# Mutating a minibinder against a Hyellaceae N-acetyltransferase domain

The target is an N-acetyltransferase domain-containing protein from Hyellaceae, possibly just one domain of it: MDICAIAKLDLQVISQLYVSVFSSPPWNEDWEFTWAYERLNWIYQSQGFAGYIALDSKQILGAIMGHFVPFKGKKGFEIVEFLVAANYQNQGIGKKLLTQLELNLKQDNYDYIWLLTAKDSSAESFYCQRNYQRDCKIVLLNKEL

The starting binder has 63 residues: KKLSKNQKIIKAVYDAMFEELISIHYEYRPKIKDKKALAAYNDFMYDIYEEMKAAYDEAMAAQ

Backbone model:
């Protein structure tokens, strides 16, 4: 298994994986390829983009993507998308992807990472096992327009 | 999505070419260790994809 930095062509394949993963349990969301590509390309073109794919035998097994966020003179990084193919979950692929991202961000003098994930989910547990902590002082608010 | 007979053929050809392009891309990409060579390779592969997609879109619109 190889971990490689995301290149533009990879977005085509990651978008196919995105639809497959998020249209399946536990998310069961309605995604079309064009919506997935639009979202992933938006992340890819963001300032301070960084992202990695996990490759095995000519297929993508997973991807992690995010971007730089400045705050009070600190270098922050937001993980925006993180996915592993359903039939390859619980095989340490997510851990390897996150570890590679963290190593590269440390080398680039980043101060911290944050992300949003589903409350009380397996995803939250995955991050907490890697010493990520819930920020209990922040809420997400929305309004339909 | 109502594709004509010719559009179905063009799509099948494009899908096969795309799958082959991706297969080549991931077979050889991990073998390139030099940073400069990898950047050139990634640009080359993306340029090929763009030309394929543009030709496909033009052919589909002509039907």
């Amino acid at each position: 298994m190889d971990i490689c930095a995301i290149a533009k062509l990879d977005l085509q394949v990651i978008s196919q994986l995105y639809v497959s993963v998020f249209s399946s349990p536990p998310w069961n969301e309605d995604w079309e390829f064009t919506w997935a590509y639009e979202r992933l390309n938006w992340i890819y073109q963001s300032q301070g983009f960084a992202g990695y794919i996990a490759l095995d035998s000519k297929q993508i097994l997973g991807a992690i993507m995010g971007h730089f966020v400045p705050f009070k003179g600190k270098k922050g990084f937001e993980i925006v998308e993180f996915l592993v193919a359903a039939n390859y979950q619980n095989q340490g692929i997510g851990k390897k992807l996150l570890t590679q991202l963290e190593l590269n961000l440390k080398q680039d003098n980043y101060d911290y990472i944050w992300l949003l994930t589903a409350k009380d989910s397996s995803a939250e547990s995955f991050y907490c096992q890697r010493n990520y902590q819930r920020d209990c002082k922040i809420v997400l608010l929305n309004k339909e327009l | 999505k109502k594709l004509s007979k010719n559009q179905k053929i063009i799509k099948a050809v494009y899908d096969a070419m795309f799958e082959e392009l991706i297969s080549i891309h991931y077979e050889y990409r991990p073998k390139i260790k030099d940073k400069k060579a990898l950047a050139a390779y990634n640009d080359f592969m993306y340029d090929i994809y763009e030309e394929m997609k543009a030709a496909y879109d033009e052919a589909m619109a002509a039907q």

The site on the target combines a helical stretch (K8, L9, D10, Q12, V13, Q16), strand residues (D2, C4, A5, I53, L55, I60) and the loop residues A7 and K58. The binder meets it with two helices, the first carrying interface positions 18 to 30 and the second 42, 46 and 49. All structures and binding outcomes here come from computer prediction, not from any assay.

## Trial 1: F18Y + Y46H + Y49N

In the starting binder, F18 rests on the target's Q12, Y46 on its K8 and L9, and Y49 on its L9 and Q12, with a hydrogen bond to Q12. Computed binding goes down sharply, and no reliable pose emerges. Making three aromatic positions more polar probably strips cover from the target's helix, so the starting design stays.

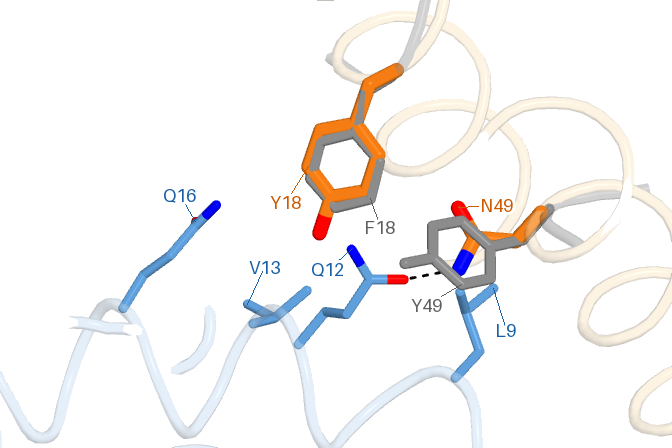
Y49N and F18Y near the target's L9, Q12, V13 and Q16, with old side chains gray, new ones orange and target residues blue. These views use one predicted model apiece and draw its polar contacts as dashes; a bond that most other predictions lack is treated as absent in the text.

## Trial 2: R29K + K35P + Y46L

The binder's R29 forms a salt bridge with the target's D10 and a hydrogen bond to its A5 backbone. K35 has no lasting contact, and Y46 lies against the target's K8 and L9.

Computed binding goes up by a wide margin. K29 keeps both polar links and adds the target's C4, L46 keeps the tyrosine's partners, and P35 stays off the interface. The binder's Y26 also reaches the target's I53. The fit may be snugger, though no single mutation can take the credit. All three carry forward in the best design so far.

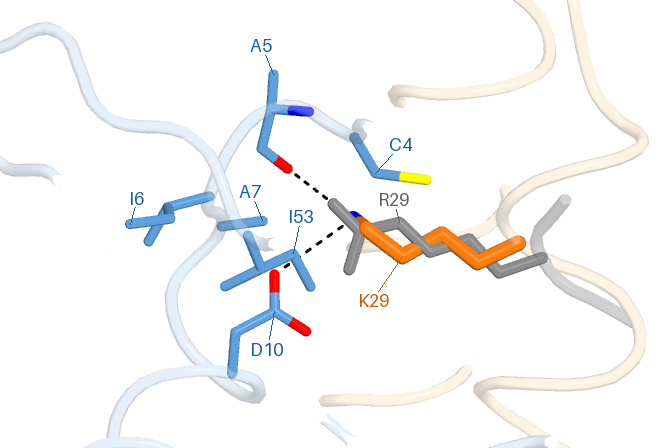
R29K with the target's C4, A5, A7, D10 and I53.

## Trial 3: S23H + P30L + N42Q

S23 only grazes the target's K58, P30 sits on its D2 and L55, and N42 touches its A7. With these mutations, computed binding goes down. H23 gains packing and a hydrogen bond with K58 while L30 and Q42 keep the old partners, so the contacts don't explain the drop.

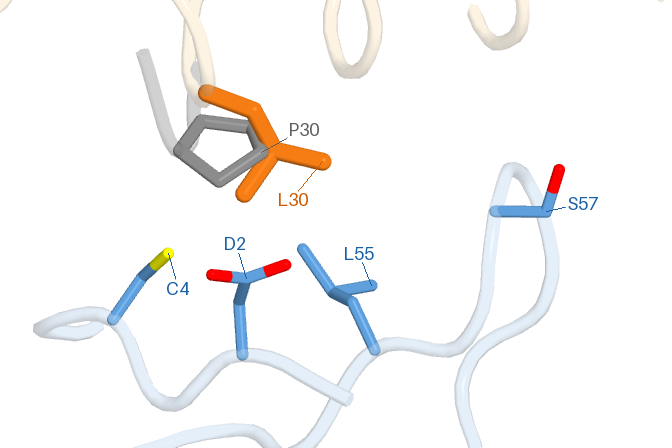
P30L beside the target's D2, C4, L55 and S57.

## Trial 4: Y26K + P30E + N42D

Y26 hydrogen-bonds to the target's D10 and nestles among its D10, V13, I53, L55, K58 and I60. P30 contacts the target's D2 and L55, and N42 its A7. Computed binding goes far down, leaving no trustworthy pose. Plausibly, lysine suits the tyrosine's largely hydrophobic surroundings poorly, and E30 repels D2.

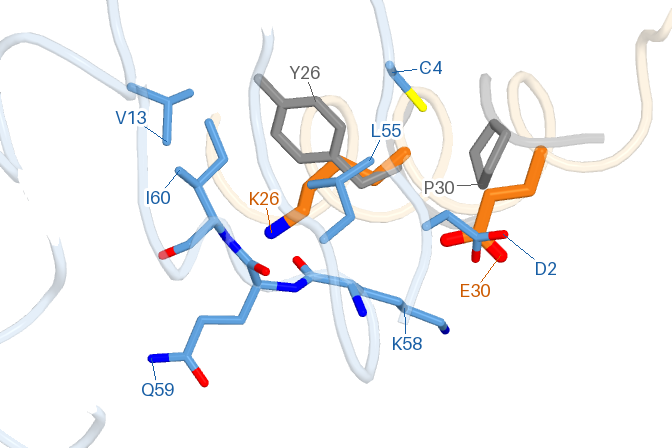
Y26K and P30E, overlaid on the earlier design's pose, near the target's D2, V13, L55, K58 and I60.

## Trial 5: I22V + E27M + L46E

I22 covers the target's L9 and V13, E27 pairs with its K58, and L46 touches its K8 and L9. The result is a large step down in computed binding. Both V22 and E46 lose L9, M27 touches K58 without a salt bridge, and Y26 lets go of the target's I60. Uncovering L9 and removing a charge pair are both likely costs.

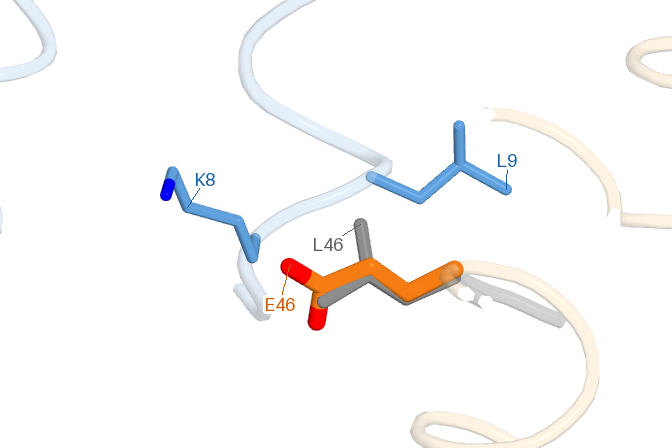
L46E next to the target's K8 and L9.

## Trial 6: Y26D + E27H + Y49F

Y26 bonds to the target's D10, E27 forms the salt bridge to its K58, and Y49 lies on its L9 and bonds to its Q12. Computed binding goes down steeply, and the binder's placement becomes uncertain. All three polar links are probably at risk, and D26 would put a negative charge near D10.

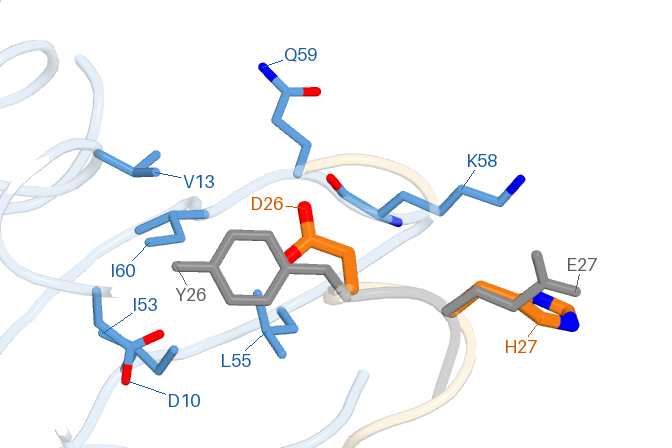
Y26D and E27H, placed on the earlier design's pose, with the target's D10, V13, L55 and K58.

## Trial 7: Y26V + E27D + L46I

Y26 spans the target's D10 and the hydrophobic patch beside it, E27 pairs with its K58, and L46 meets its K8 and L9. Here computed binding goes down a long way.

V26 touches the target's V13, L55, K58 and Q59 but misses D10, I53 and I60. D27 loses the salt bridge, and Y49 its bond to the target's Q12, while I46 keeps the leucine's partners. New packing of the binder's K29 on D10 and M45 on L9 doesn't compensate. The shorter side chains at 26 and 27 seem to lack reach.

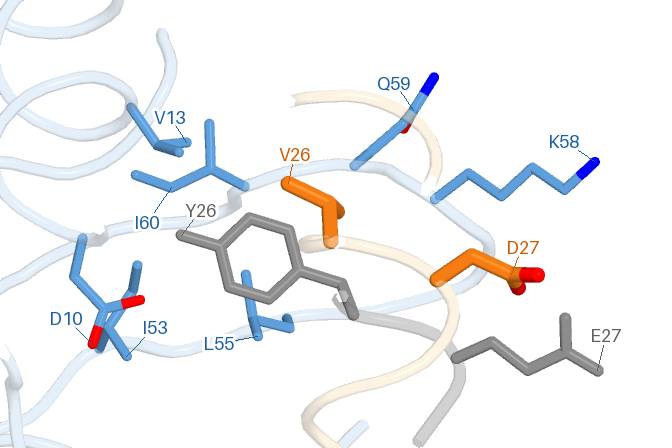
Y26V and E27D among the target's D10, V13, I53, L55, K58 and I60.

## Trial 8: P30K

P30 lies against the target's D2 and L55. This one mutation sends computed binding far down. K30 keeps D2 and bonds to the target's S57 backbone, but leaves L55, and the binder's K29 loses the target's C4. Proline's compact ring may help seat this part of the helix in a way a flexible lysine cannot.

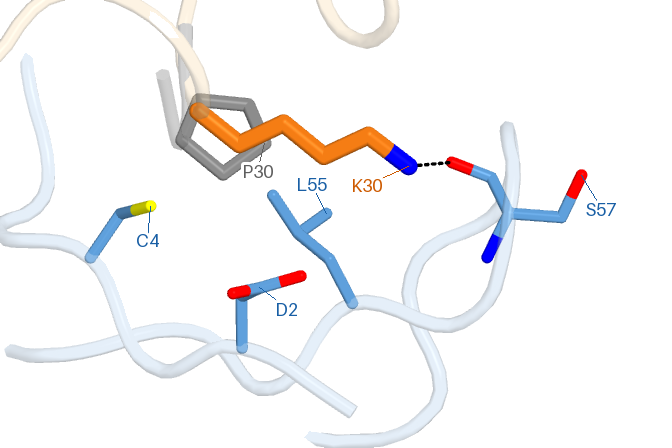
P30K with the target's D2, C4, L55 and S57.

## Trial 9: Y26R

Y26 links the target's D10 to its V13, I53, L55, K58 and I60. Computed binding goes down heavily. R26 bonds to the backbone of the target's D56, S57 and K58 and touches Q59 and I60, giving up D10, V13, I53 and L55. The binder's E27 also stops packing against K58. Exposed backbone bonds, which compete with water, appear to be a poor trade for the tyrosine's fit.

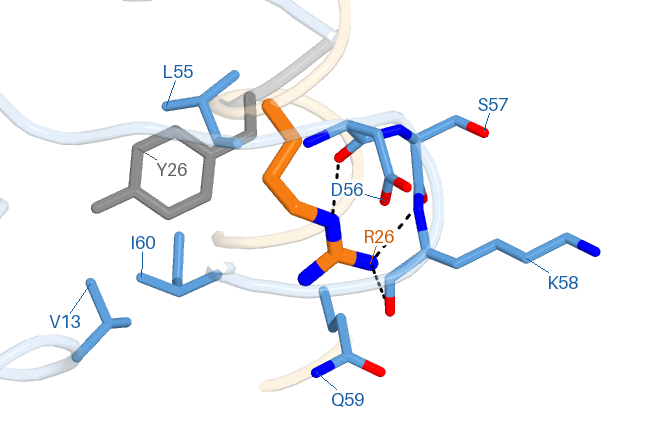
Y26R near the target's V13, L55, D56, S57, K58 and I60.

## Trial 10: S23L + K29V + L46I

S23 brushes the target's K58, K29 engages its C4, A5 and D10, and L46 rests on its K8 and L9. Computed binding goes down by a lot. L23 gains packing on K58 and I46 holds its partners, but V29 retains only C4, and Y26 loses the target's I53. The likeliest cost is at 29, where valine can supply neither the salt bridge nor the backbone bond.

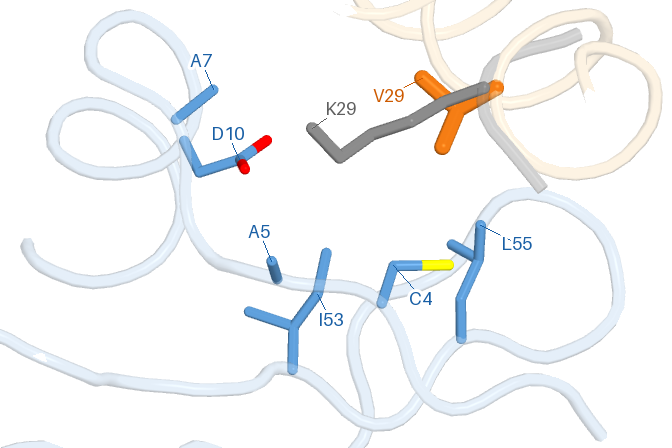
K29V beside the target's C4, A5 and D10.

## Trial 11: F18W + Y26L + E27G

F18 touches the target's Q12, Y26 bonds to its D10 from the hydrophobic patch, and E27 pairs with its K58. Computed binding goes down, though less than in the other Y26 trials above.

W18 extends to the target's Q16. L26 keeps V13, L55 and K58 but loses D10, I53 and I60, and G27 hardly reaches K58. The binder's K29 adds packing on D10. Leucine may partly replace the ring, or tryptophan may offset some of the loss.

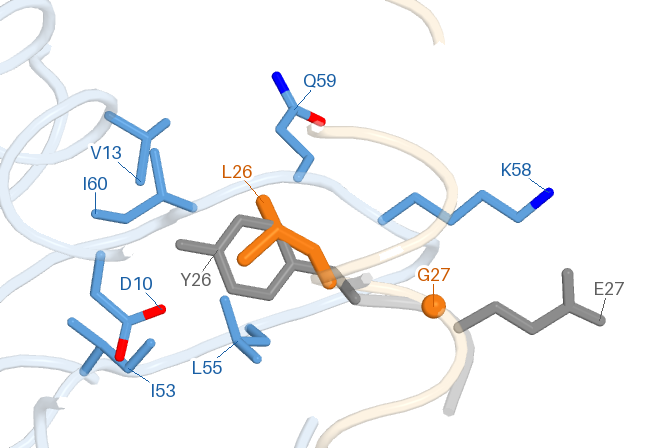
Y26L and E27G with the target's D10, V13, L55 and K58.

## Trial 12: F18M + K29R + Y49F

F18 and Y49 both contact the target's Q12, Y49 also covers its L9, and K29 holds its C4, A5 and D10. Computed binding goes far down, with no dependable pose. Arginine makes both polar links at 29 in the starting design, so the changes around Q12, including the lost Y49 hydroxyl, may share the blame.

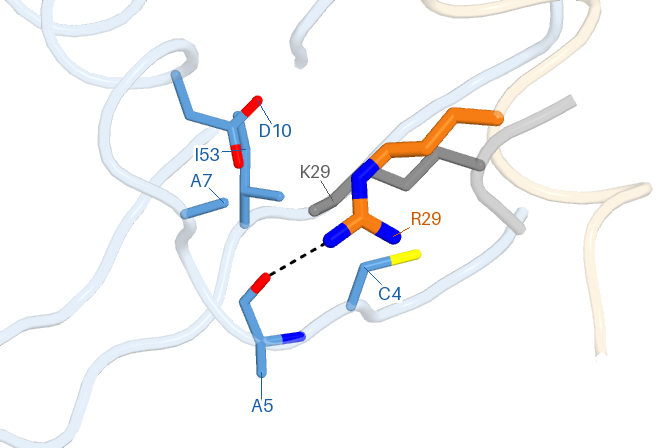
K29R near the target's C4, A5, D10 and I53.

## Trial 13: F18A + K29S + N42R

F18 leans on the target's Q12, K29 reaches its C4, A5 and D10, and N42 meets its A7. Computed binding goes down severely, and no convincing complex forms. Alanine offers little packing and serine cannot form a salt bridge, but the three effects can't be separated.

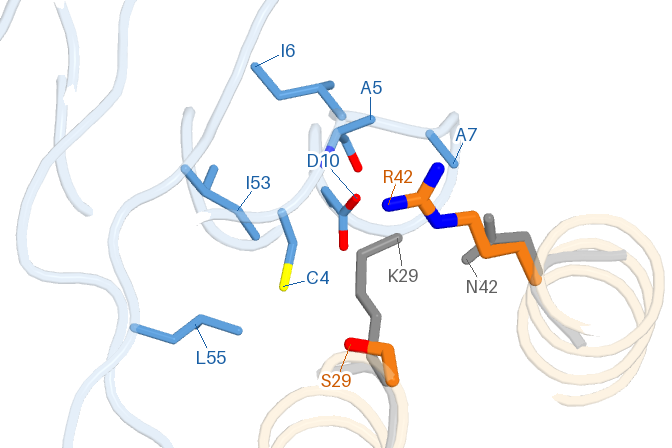
K29S and N42R, superimposed on the earlier design's pose, with the target's C4, A5, A7 and D10.

## Trial 14: F18L + E27A + L46E

The original side chains contact the target's Q12 (F18), K58 (E27), and K8 and L9 (L46). The swaps bring computed binding far down and leave the pose unresolved. As in trial 5, the salt bridge partner is removed and a charge lands beside L9, which may account for both results.

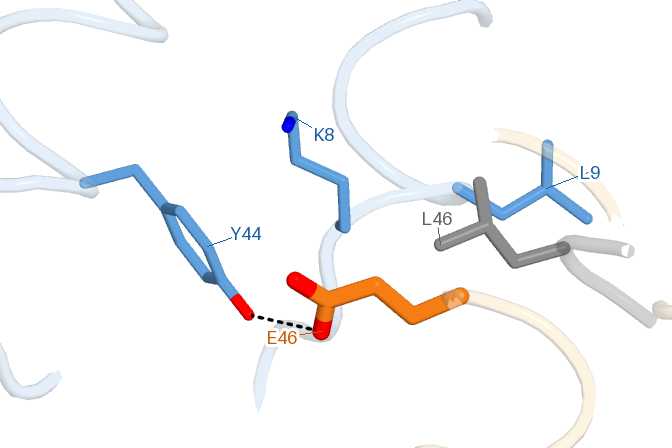
L46E with the target's K8, L9 and Y44.

## Trial 15: Y26E

Y26 gives the target's D10 a hydrogen bond and covers its V13, I53, L55 and I60. Computed binding goes down drastically, without a credible pose. A carboxylate probably both repels D10 and sits badly on hydrophobic residues.

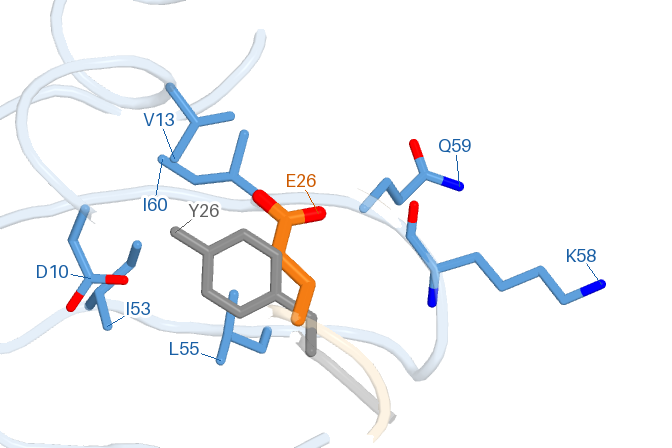
Y26E amid the target's D10, V13, I53, L55 and I60.

## Trial 16: F18D

F18's only partner is the target's Q12. With aspartate there, computed binding goes down, and D18 makes no stable contact. The ring seems useful, but the drop is smaller than in trials 1, 12, 13 and 14, suggesting that the other mutations contribute there.

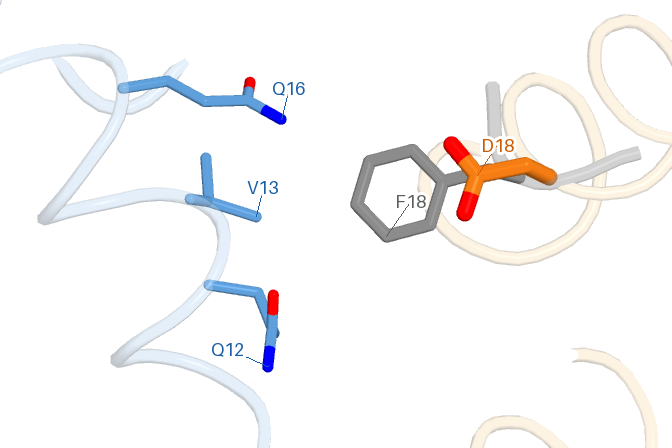
F18D beside the target's Q12, V13 and Q16.

## Trial 17: I22V + Y26H + P30F

I22 lies on the target's L9 and V13, Y26 on its D10 and the adjoining patch, and P30 on its D2 and L55. Computed binding goes down greatly, and the pose is unreliable. Valine and histidine may underfill their sites while phenylalanine crowds the strands.

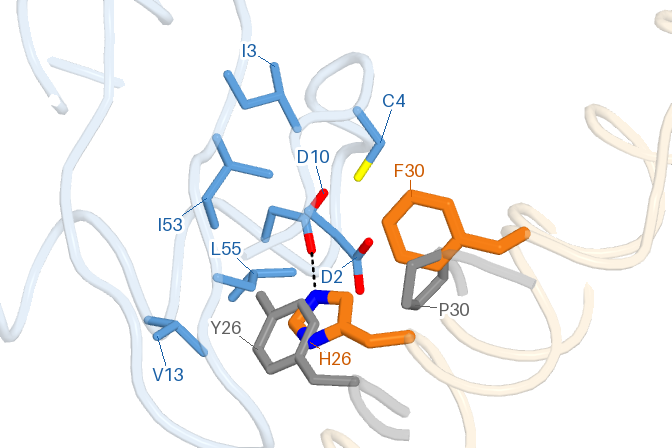
Y26H and P30F near the target's D2, C4, D10, I53 and L55.

## Trial 18: H25Y

H25 touches the target's L9 and hydrogen-bonds to its D10. Computed binding goes up. Y25 keeps both interactions and also packs against D10, so the larger ring probably adds coverage without sacrificing the polar link. This becomes the best design so far.

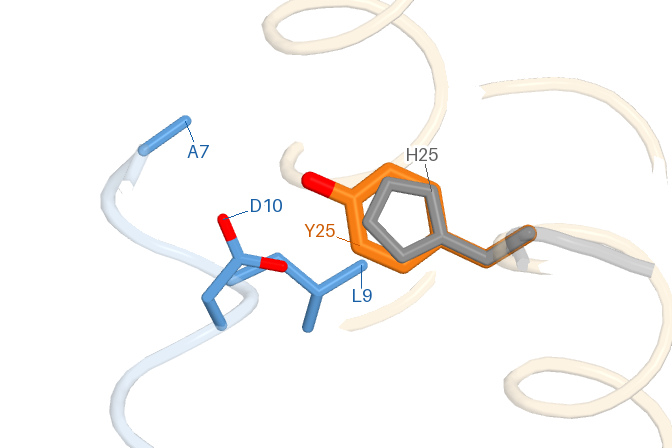
H25Y with the target's A7, L9 and D10.

## What this target wants

The best design overall is H25Y + R29K + K35P + Y46L, with a confidently predicted interface and computed binding far above the start: KKLSKNQKIIKAVYDAMFEELISIYYEYKPKIKDPKALAAYNDFMLDIYEEMKAAYDEAMAAQ

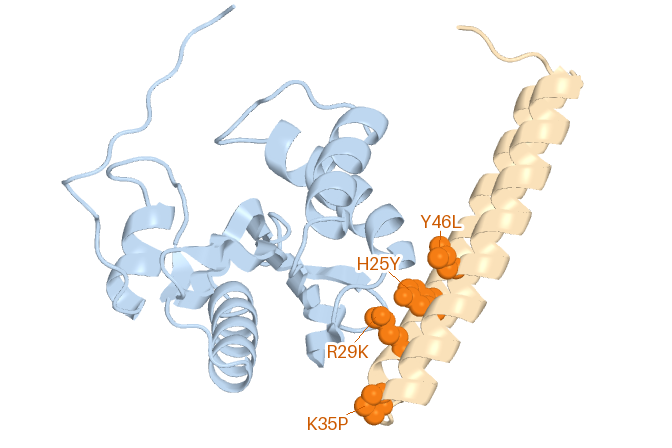
The final complex, with the target pale blue, the binder pale orange and side chains that differ from the start as orange spheres.

The predictions favor surrounding the target's D10 with hydrogen bonds from the binder's Y25 and Y26 and a salt bridge from K29, which also bonds to the target's A5 backbone. Y26 additionally covers the target's V13, I53, L55 and I60, and every variant replacing it lowers computed binding.

They also favor hydrophobic cover for the target's L9 from I22, Y25, L46 and Y49, the rings of F18 and Y49 against its Q12, a glutamate at 27 to reach its K58, and proline at 30. Support for the choices at 22, 27, 29, 46 and 49 comes only from combined mutations.

On these predictions, avoid charges at 26 and 46, aspartate at 18, lysine at 30, and short side chains at 27 and 29. A new hydrogen bond is no guarantee of better computed binding, particularly when it displaces hydrophobic packing.